# A nanobody against the proline loop of an AbrB/MazE/SpoVT family protein

A proline marks the site considered here, its rigid ring set in a loop between a glutamate and a glycine. The loop belongs to an AbrB/MazE/SpoVT family DNA-binding domain-containing protein from a Chloroflexota bacterium, and the binder was a nanobody of 118 residues.

Target sequence: MEQPDPDFEPHVMSALEPGERIRLRARATDAVLAVTDRRLVVAAPDRVALAMPIEAIRRIQFDIERNRPATLVIVPERASFEAQVLSIPPEHYQAAAEAMVAIGHELAPIDPAEDRSSNR

Starting nanobody: QVQLVQSGGGLVQAGGSLRLSCAASVRDFIYYQMGWYRQAPGKQRELVADITGAGKTRYADSGKGRFTISRDNAKNTVYLQMNRLKPEDTAVYYCHAANVYDDDDEAWGQGTQVTVSS

Predicted starting complex, target first:
């Protein structure tokens, strides 16, 4: 198992609630994104930048572009949460993609949400 | 391979106090959520209190206001201070450790008897 990064992991740890467990981590240039069993946490070196329920995400997007650093953008539903724009170095693309898949499963439920479309 | 060694139990009169201790044999104690559970005869083991590596606490209703969980990360030790003890607190108390990064890294202490006489 990859060892936690001492620059960021104290802030990830400080955001956890009793019984909350970390499922996935993705390292960004100046932050760590942690996906827990309940929430999304973004930790900067000096603070917790974001800690919100996954259901409070309005938009999340991970863009890999040629000749530019990859970007992971998190836009919350509420203004009280700070939007995040994270730069992902290439060695961490796979972890970021795995985090996106995990978050996507929580935001796009498996249920047949489109079964009402048969009314049209 | 987390090993937990408990101490501090015993017999006390109602209204008295006890302090339980649990020392963990780990390198990175801060990654472990620590807790105290208890089991009375004929009952299921239940949470008493737990505490995150950062020191956030949770208490079961039965001990809230009377029991205090704390940790000393320099000594790899978690404590349960139990005040105003009642006969209903009589149970075997167990220390628990769980690594927040690894669900398979979990351990229980050997248990210590707490007996509260009326």
């Amino acid at each position: 198992m990859e060892q936690p990064d001492p620059d960021f992991e104290p802030h990830v740890m400080s955001a956890l609630e009793p019984g909350e467990r970390i499922r996935l981590r993705a390292r960004a240039t100046d932050a760590v994104l942690a996906v827990t069993d309940r929430r999304l946490v973004v930790a900067a070196p000096d603070r917790v930048a974001l800690a919100m329920p996954i259901e409070a995400i309005r938009r999340i997007q991970f863009d890999i572009e040629r000749n530019r650093p990859a970007t992971l953008v998190i836009v919350p539903e509420r203004a009280s949460f700070e939007a995040q724009v994270l730069s992902i170095p290439p060695e961490h693309y796979q972890a970021a993609a795995e985090a996106m898949v995990a978050i996507g499963h929580e935001l796009a439920p498996i249920d047949p949400a489109e079964d009402r479309s048969s009314n049209r | 391979q987390v090993q937990l060694v408990q101490s501090g139990g015993g017999l006390v009169q109602a209204g008295g106090s006890l302090r339980l201790s649990c020392a963990a044999s780990v390198r990175d104690f801060i990654y472990y959520q620590m807790g105290w559970y208890r089991q009375a005869p004929g009952k299921q083991r239940e949470l008493v209190a737990d505490i995150t590596g950062a020191g956030k606490t949770r208490y079961a209703d039965s001990g809230k206001g009377r029991f205090t969980i704390s940790r000393d990360n320099a000594k790899n030790t978690v404590y349960l201070q139990m005040n105003r003890l009642k006969p209903e607190d009589t149970a075997v108390y167990y220390c628990h450790a769980a690594n927040v990064y690894d669900d398979d890294d979990e351990a229980w202490g050997q248990g210590t008897q707490v007996t509260v006489s009326s």

Nothing was measured in a laboratory: every structure and every outcome came from computational prediction. Residues are numbered sequentially along each chain, without an antibody numbering scheme.

The site ran from the target's Leu16 to Ile22, with Pro18 in that loop. Around it lay Pro4, the helical residues Glu9, Met13 and Ser14, and the strand residues Arg23 and Arg25. Each variant carried one mutation in the nanobody and was compared with the parent, meaning the best design up to that point.

## CDR1 and CDR2 around the proline loop

Tyr31Ile, in CDR1, worsened the predicted affinity. The parent's tyrosine had rested against the target's Pro4, while the variant could not be placed on the target with confidence. Isoleucine is hydrophobic but lacks the reach, flat ring and hydroxyl of tyrosine, any of which may have mattered. The starting design remained the parent.

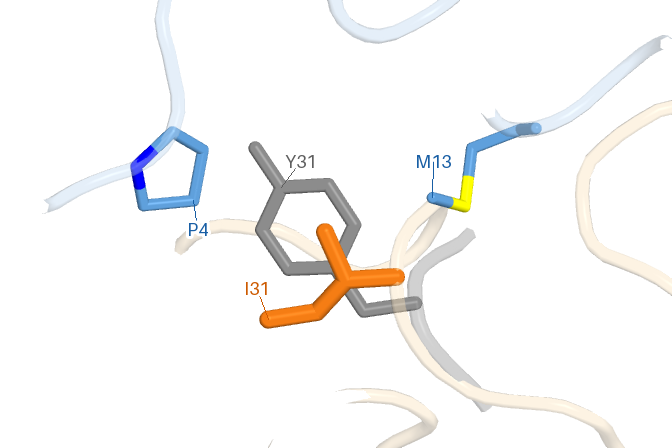
Tyr31Ile near the target's Pro4 and Met13, with the old side chain in gray, the new one in orange and target residues in blue. Here and below, any dashes link polar atoms that lie close in one sampled model; the text goes by what most predictions agree on, which may be fewer bonds.

Introducing Thr52Tyr into CDR2 sharply lowered the modelled affinity. The threonine had lain against the target's Glu17 and Pro18, and no reliable binding mode emerged with tyrosine. A large ring may simply not have fitted where a small side chain already touched the loop, so threonine stayed.

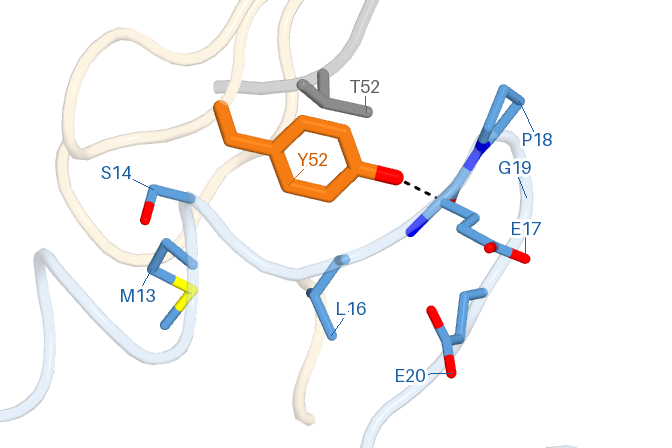
Thr52Tyr beside the target's Met13, Ser14 and the loop from Leu16 to Glu20.

Following Gln33Arg in CDR1, the complex was predicted to be much less stable. Glutamine had hydrogen-bonded to the backbone of the target's Glu17, Gly19 and Glu20 and leaned on Pro18. The variant's placement was uncertain, but backbone groups demand precise geometry, and arginine was plausibly too long to meet them. It was not kept.

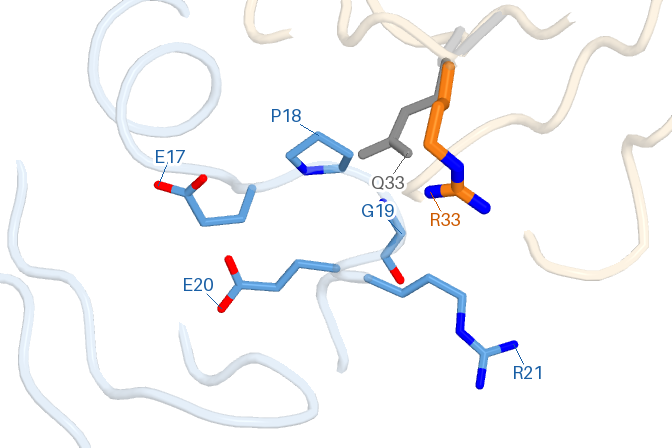
Gln33Arg laid onto the parent's pose, with the target's Glu17 through Arg21.

In the model, Gly53Arg appeared to compromise binding severely. This CDR2 glycine had made no consistent contact with the target, and the variant gave no dependable complex, so contacts did not explain the result. Glycine can matter by leaving space or permitting a tight turn, and it was retained.

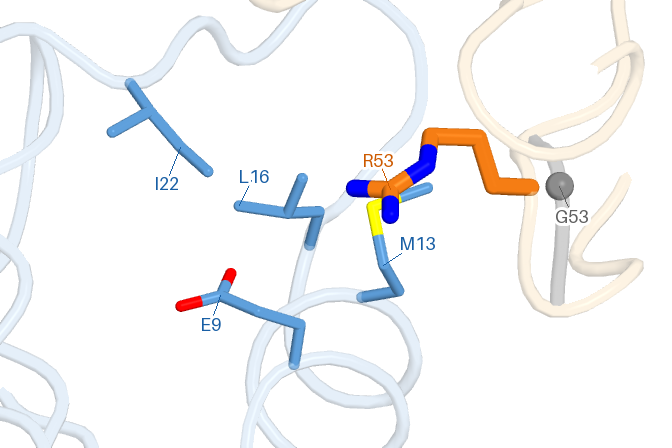
Gly53Arg superposed on the parent's pose, near the target's Glu9, Met13, Leu16 and Ile22.

The Ala54Ser variant was computed to be strongly detrimental. The CDR2 alanine had sat against the target's Ser14, whereas the serine version found no convincing position on the target. Why one added hydroxyl should cost so much was unclear, and the parent was unchanged.

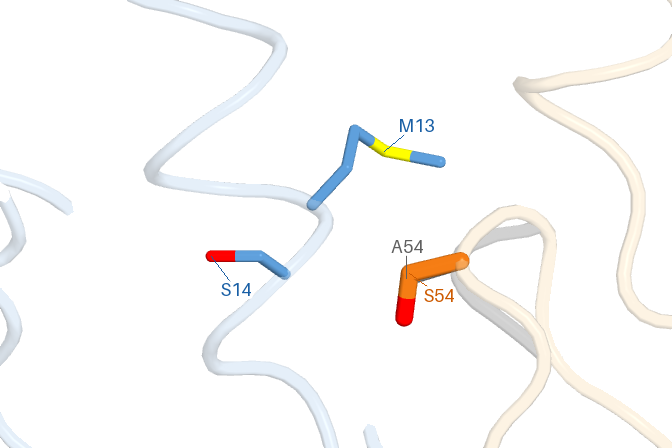
Ala54Ser laid onto the parent's pose beside the target's Met13 and Ser14.

The model suggested that Arg58Tyr left affinity far lower than before. Arg58, in CDR2, had packed against the target's Pro18. Aromatic rings often stack well on proline, but this variant yielded no trustworthy arrangement in which to look for such stacking, and it was dropped.

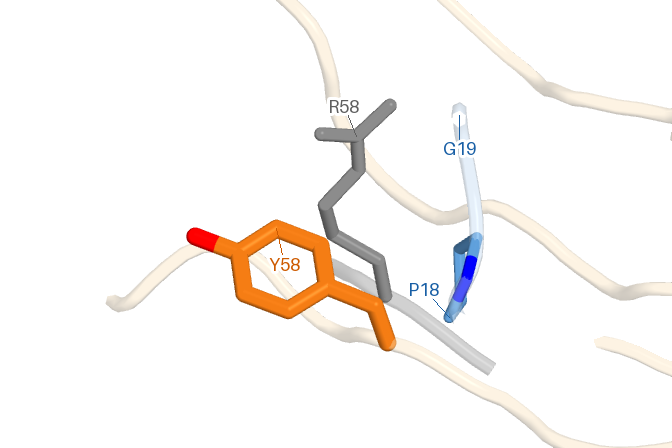
Arg58Tyr next to the target's Pro18 and Gly19.

With Arg58Lys, predicted affinity also worsened, though less steeply. The complex was again too uncertain to show what became of the contact with the target's Pro18. Since lysine preserved the positive charge, charge alone was probably not what arginine contributed. Arginine stayed.

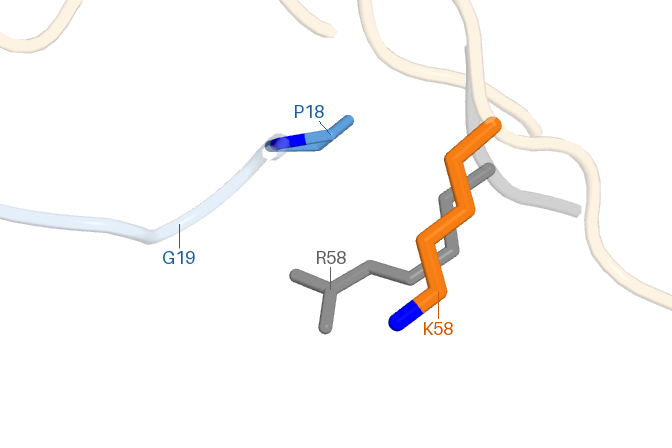
Arg58Lys next to the target's Pro18 and Gly19.

Putting Tyr31Val into the nanobody lowered its expected affinity. As with isoleucine, a branched aliphatic side chain replaced the ring that had touched the target's Pro4, and the binding mode could not be settled. Hydrophobicity by itself seemed insufficient here, and the mutation was set aside.

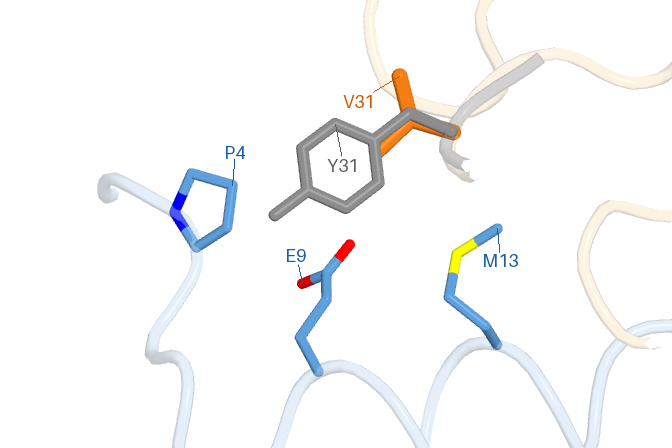
Tyr31Val with the target's Pro4, Glu9 and Met13.

After Gln33His, the modelled complex was more stable. Glutamine had bonded to the backbone of the target's Glu17, Gly19 and Glu20 and touched Pro18. Histidine kept only the bond to Glu20 and instead packed against Leu16 and Gly19. A compact, flat ring that could both pack and hydrogen-bond apparently suited this loop better than flexible glutamine or long arginine. This variant became the parent.

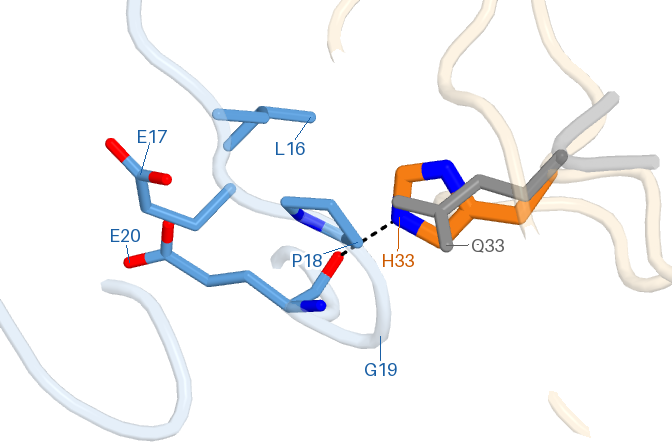
Gln33His against the target's loop from Leu16 to Glu20.

## CDR3 between the helix and the arginines

Tyr101Asn appeared to boost binding in the prediction. The CDR3 tyrosine had spread across the target's Pro4, Glu9, Met13, Ile22 and Arg25, with a hydrogen bond to Glu9. Asparagine gave up that footprint for a hydrogen bond to Arg25.

Its neighbours changed too: the nanobody's Tyr31 gained a hydrogen bond to the target's Glu9, and its Val100 came against the target's Ile22. One reading is that the bulky ring had occupied space that these residues could use better, so a residue with many contacts need not be the best choice. Asn101 was carried forward alongside His33.

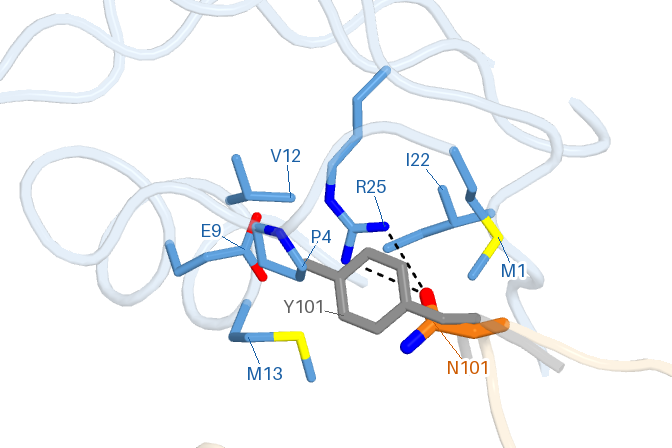
Tyr101Asn among the target's Pro4, Glu9, Met13, Ile22 and Arg25.

The computed verdict on Asn99Pro was beneficial. Both the old and the new CDR3 residue only grazed the target's Arg21, so the differences lay elsewhere. The nanobody's Asp102 now packed against Arg21 and hydrogen-bonded to it through its own backbone, and Tyr31 settled against the target's Glu9. Meanwhile, the nanobody's Asp103 lost its salt bridges to the target's Arg21 and Arg23.

Proline restricts backbone rotation and may have held CDR3 in a shape that presented Asp102 well. The new parent carried Gln33His + Tyr101Asn + Asn99Pro.

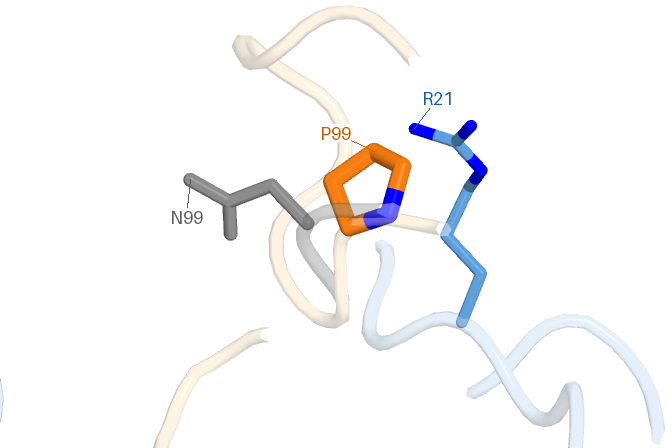
Asn99Pro near the target's Arg21.

## The long side chains of CDR2

The prediction for Lys56Gly put affinity lower than before. Lysine had lain along the target's Glu17 and Pro18 and formed a salt bridge with Glu17, whereas glycine merely brushed Pro18. Farther away, the nanobody's Asp102 lost its backbone hydrogen bond to the target's Arg21 and its salt bridge to Arg23. Lysine probably served through both its hydrocarbon stem and its charged tip, which this mutation could not tell apart. It was retained.

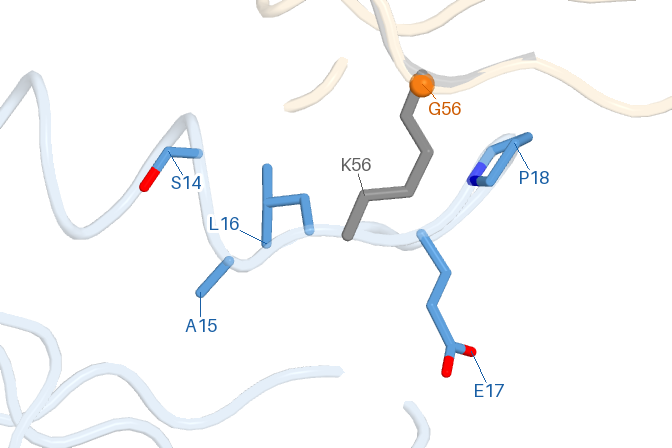
Lys56Gly beside the target's Ser14 through Pro18.

Arg58Lys, tried on this newer parent, again worsened predicted affinity. This time the contacts could be read: lysine still touched the target's Pro18, and the nanobody's Asp50 now did so as well. No lost contact accounted for the decline. Arginine's broad, flat guanidinium group may have covered the proline better, and the parent stood.

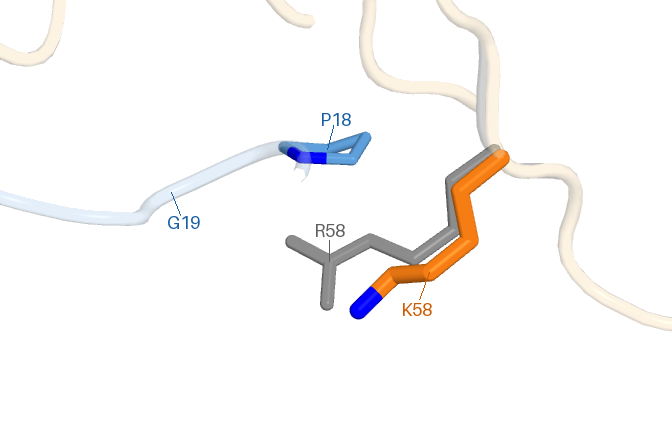
Arg58Lys in the newer parent, with the target's Pro18 and Gly19.

## CDR1 and CDR2 facing the helix

Introducing Tyr31Arg reduced the computed affinity. In this parent, Tyr31 hydrogen-bonded to the target's Glu9 and packed against Glu9 and Met13. Arginine made a salt bridge with Glu9 but lost the packing and brought its positive charge close to the target's Arg25. The nanobody's Pro99 gained a backbone hydrogen bond to the target's Arg21, while Asp102 stopped packing there. The new charge pair apparently could not repay the lost packing and nearby repulsion, so tyrosine stayed.

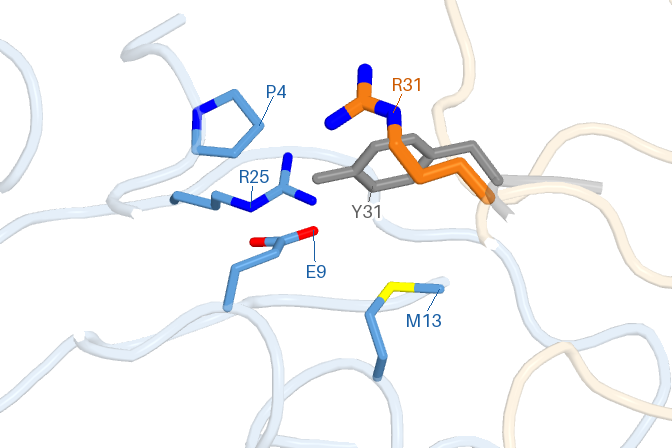
Tyr31Arg with the target's Pro4, Glu9, Met13 and Arg25.

Following Tyr31Asp, the predicted complex was far less stable. The short aspartate had only a marginal contact with the target's Met13 and none of tyrosine's interactions with Glu9, whose negative charge it shared. Elsewhere, the nanobody's Lys56 stopped packing on the target's Glu17, its Asp102 lost the salt bridge to Arg23, and its Arg58 came near the target's like-charged Arg38.

The variant was discarded. Taken with isoleucine, valine and arginine, it suggested that position 31 needed an uncharged ring with a polar tip.

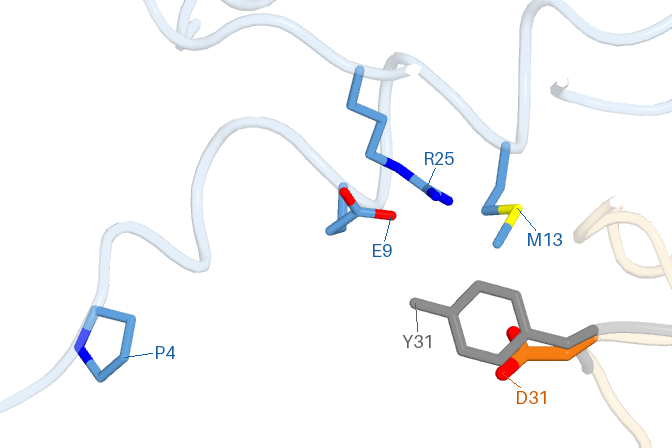
Tyr31Asp with the target's Pro4, Glu9, Met13 and Arg25.

On the newer parent, Ala54Ser appeared to weaken modelled binding, less severely than it had on the starting design. Alanine and serine both made only glancing contact with the target's Met13 and Ser14. The nanobody's Lys56 gained a hydrogen bond to the backbone of Ser14 but no longer packed against Glu17. The hydroxyl may have disturbed its neighbour without finding a partner itself, although the contacts gave only a weak explanation. Alanine was kept.

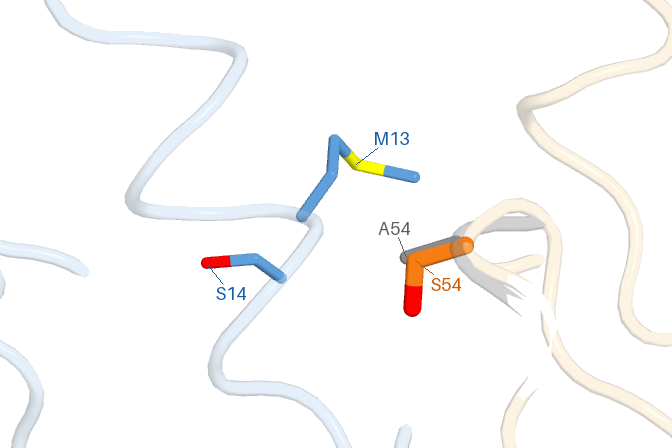
Ala54Ser in the newer parent, beside the target's Met13 and Ser14.

## Close packing along the target loop

Val100Thr, in CDR3, was predicted to be highly detrimental. Valine had nestled against the target's Met13, Leu16 and Ile22, with a backbone-to-backbone hydrogen bond to Ile22. Threonine preserved that bond and touched Met13 and Leu16, but lost the packing on Ile22. The nanobody's Tyr31 and Lys56 also stopped packing on the target's Glu9 and Glu17, respectively, and Asp102 lost its backbone bond to Arg21, although Lys56 gained a bond to the backbone of Ser14.

Threonine has nearly the shape of valine, with a hydroxyl in place of a methyl. The likely cost was therefore placing a polar group in a hydrophobic patch, and valine stayed.

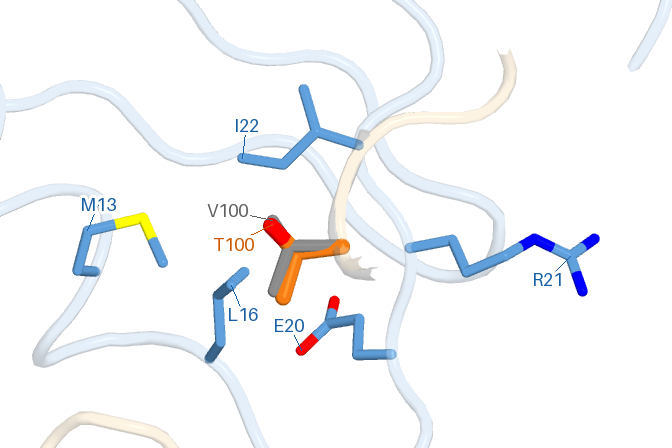
Val100Thr with the target's Met13, Leu16, Glu20, Arg21 and Ile22.

The model indicated that Thr52Ile left affinity much lower than before. Threonine had touched both Glu17 and Pro18 of the target, while isoleucine touched only Pro18. The nanobody's Lys56 also lost its packing on both residues. As with tyrosine earlier, a larger side chain seemed to crowd this spot, though the missing threonine hydroxyl could also have counted. The mutation was not adopted.

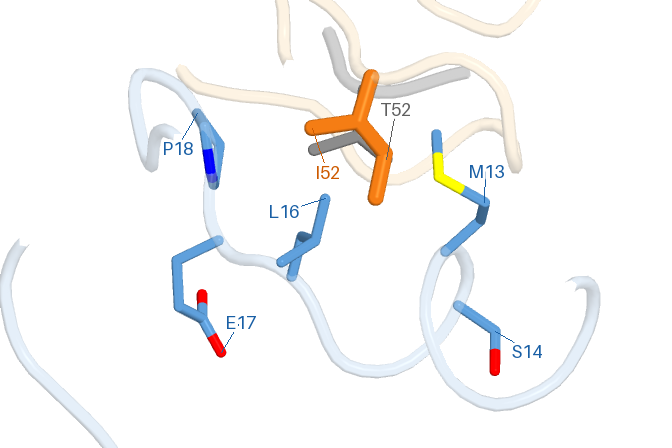
Thr52Ile near the target's Met13, Ser14, Leu16, Glu17 and Pro18.

With Arg58Val, predicted affinity worsened. Valine still reached the target's Pro18, joined by the nanobody's Asp50, while Asp102 no longer packed against the target's Arg21. Because tyrosine, lysine and valine all fell short, arginine's combination of length, flatness and charge may have mattered, but the contacts did not establish why. The parent was retained.

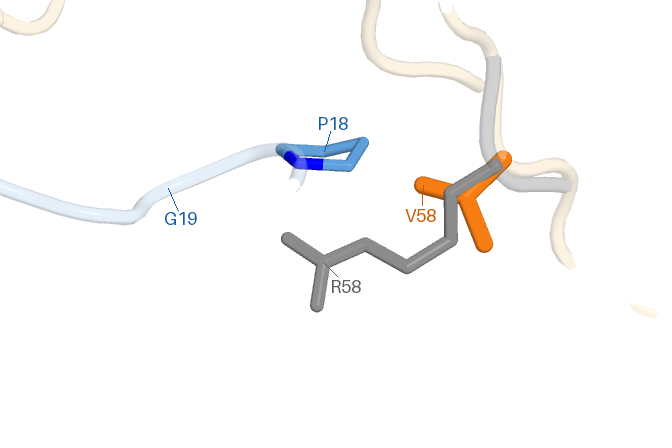
Arg58Val next to the target's Pro18 and Gly19.

## What the target wants from a binder

The best design overall was Gln33His + Tyr101Asn + Asn99Pro. It was predicted to bind far better than the starting nanobody, with moderate confidence in the modelled interface.

Final nanobody: QVQLVQSGGGLVQAGGSLRLSCAASVRDFIYYHMGWYRQAPGKQRELVADITGAGKTRYADSGKGRFTISRDNAKNTVYLQMNRLKPEDTAVYYCHAAPVNDDDDEAWGQGTQVTVSS

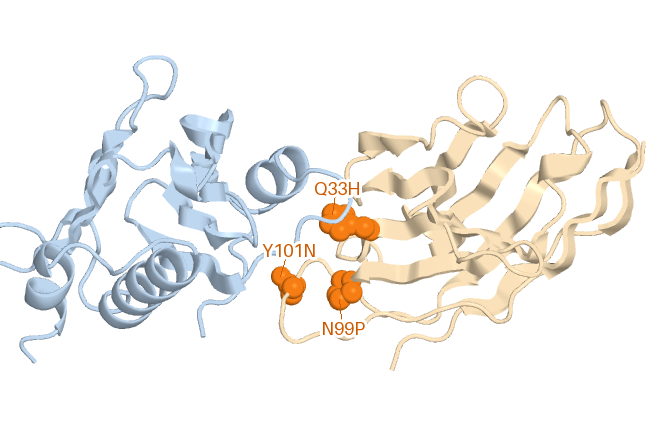
The whole final complex, with the target in pale blue, the nanobody in pale orange and the side chains that differ from the start as orange spheres.

At the target's proline loop, the predictions favored a close fit. The nanobody's His33 supplied a compact ring against Leu16 and Gly19 and a hydrogen bond to the Glu20 backbone. A small Thr52 lay against Glu17 and Pro18, a long, positive Lys56 paired with Glu17, and Arg58 covered Pro18. Gly53 and Ala54 were best left small, as they began.

Toward the helix, the predictions favored a nonpolar Val100 in the target's patch of Met13, Leu16 and Ile22, and an aromatic Tyr31 that packed on Met13 and hydrogen-bonded to Glu9. In the rest of CDR3, they favored a rigid Pro99 and a small, polar Asn101 bonded to the target's Arg25. The nanobody's Asp102 formed salt bridges with the target's Arg21 and Arg23 and a backbone bond with Ile22, although it was never itself mutated.

The changes to avoid, on these predictions, were added bulk at nanobody positions 52 and 53, arginine at 33, a hydroxyl at 54 or 100, a charged or aliphatic residue at 31, and loss of Lys56 or Arg58.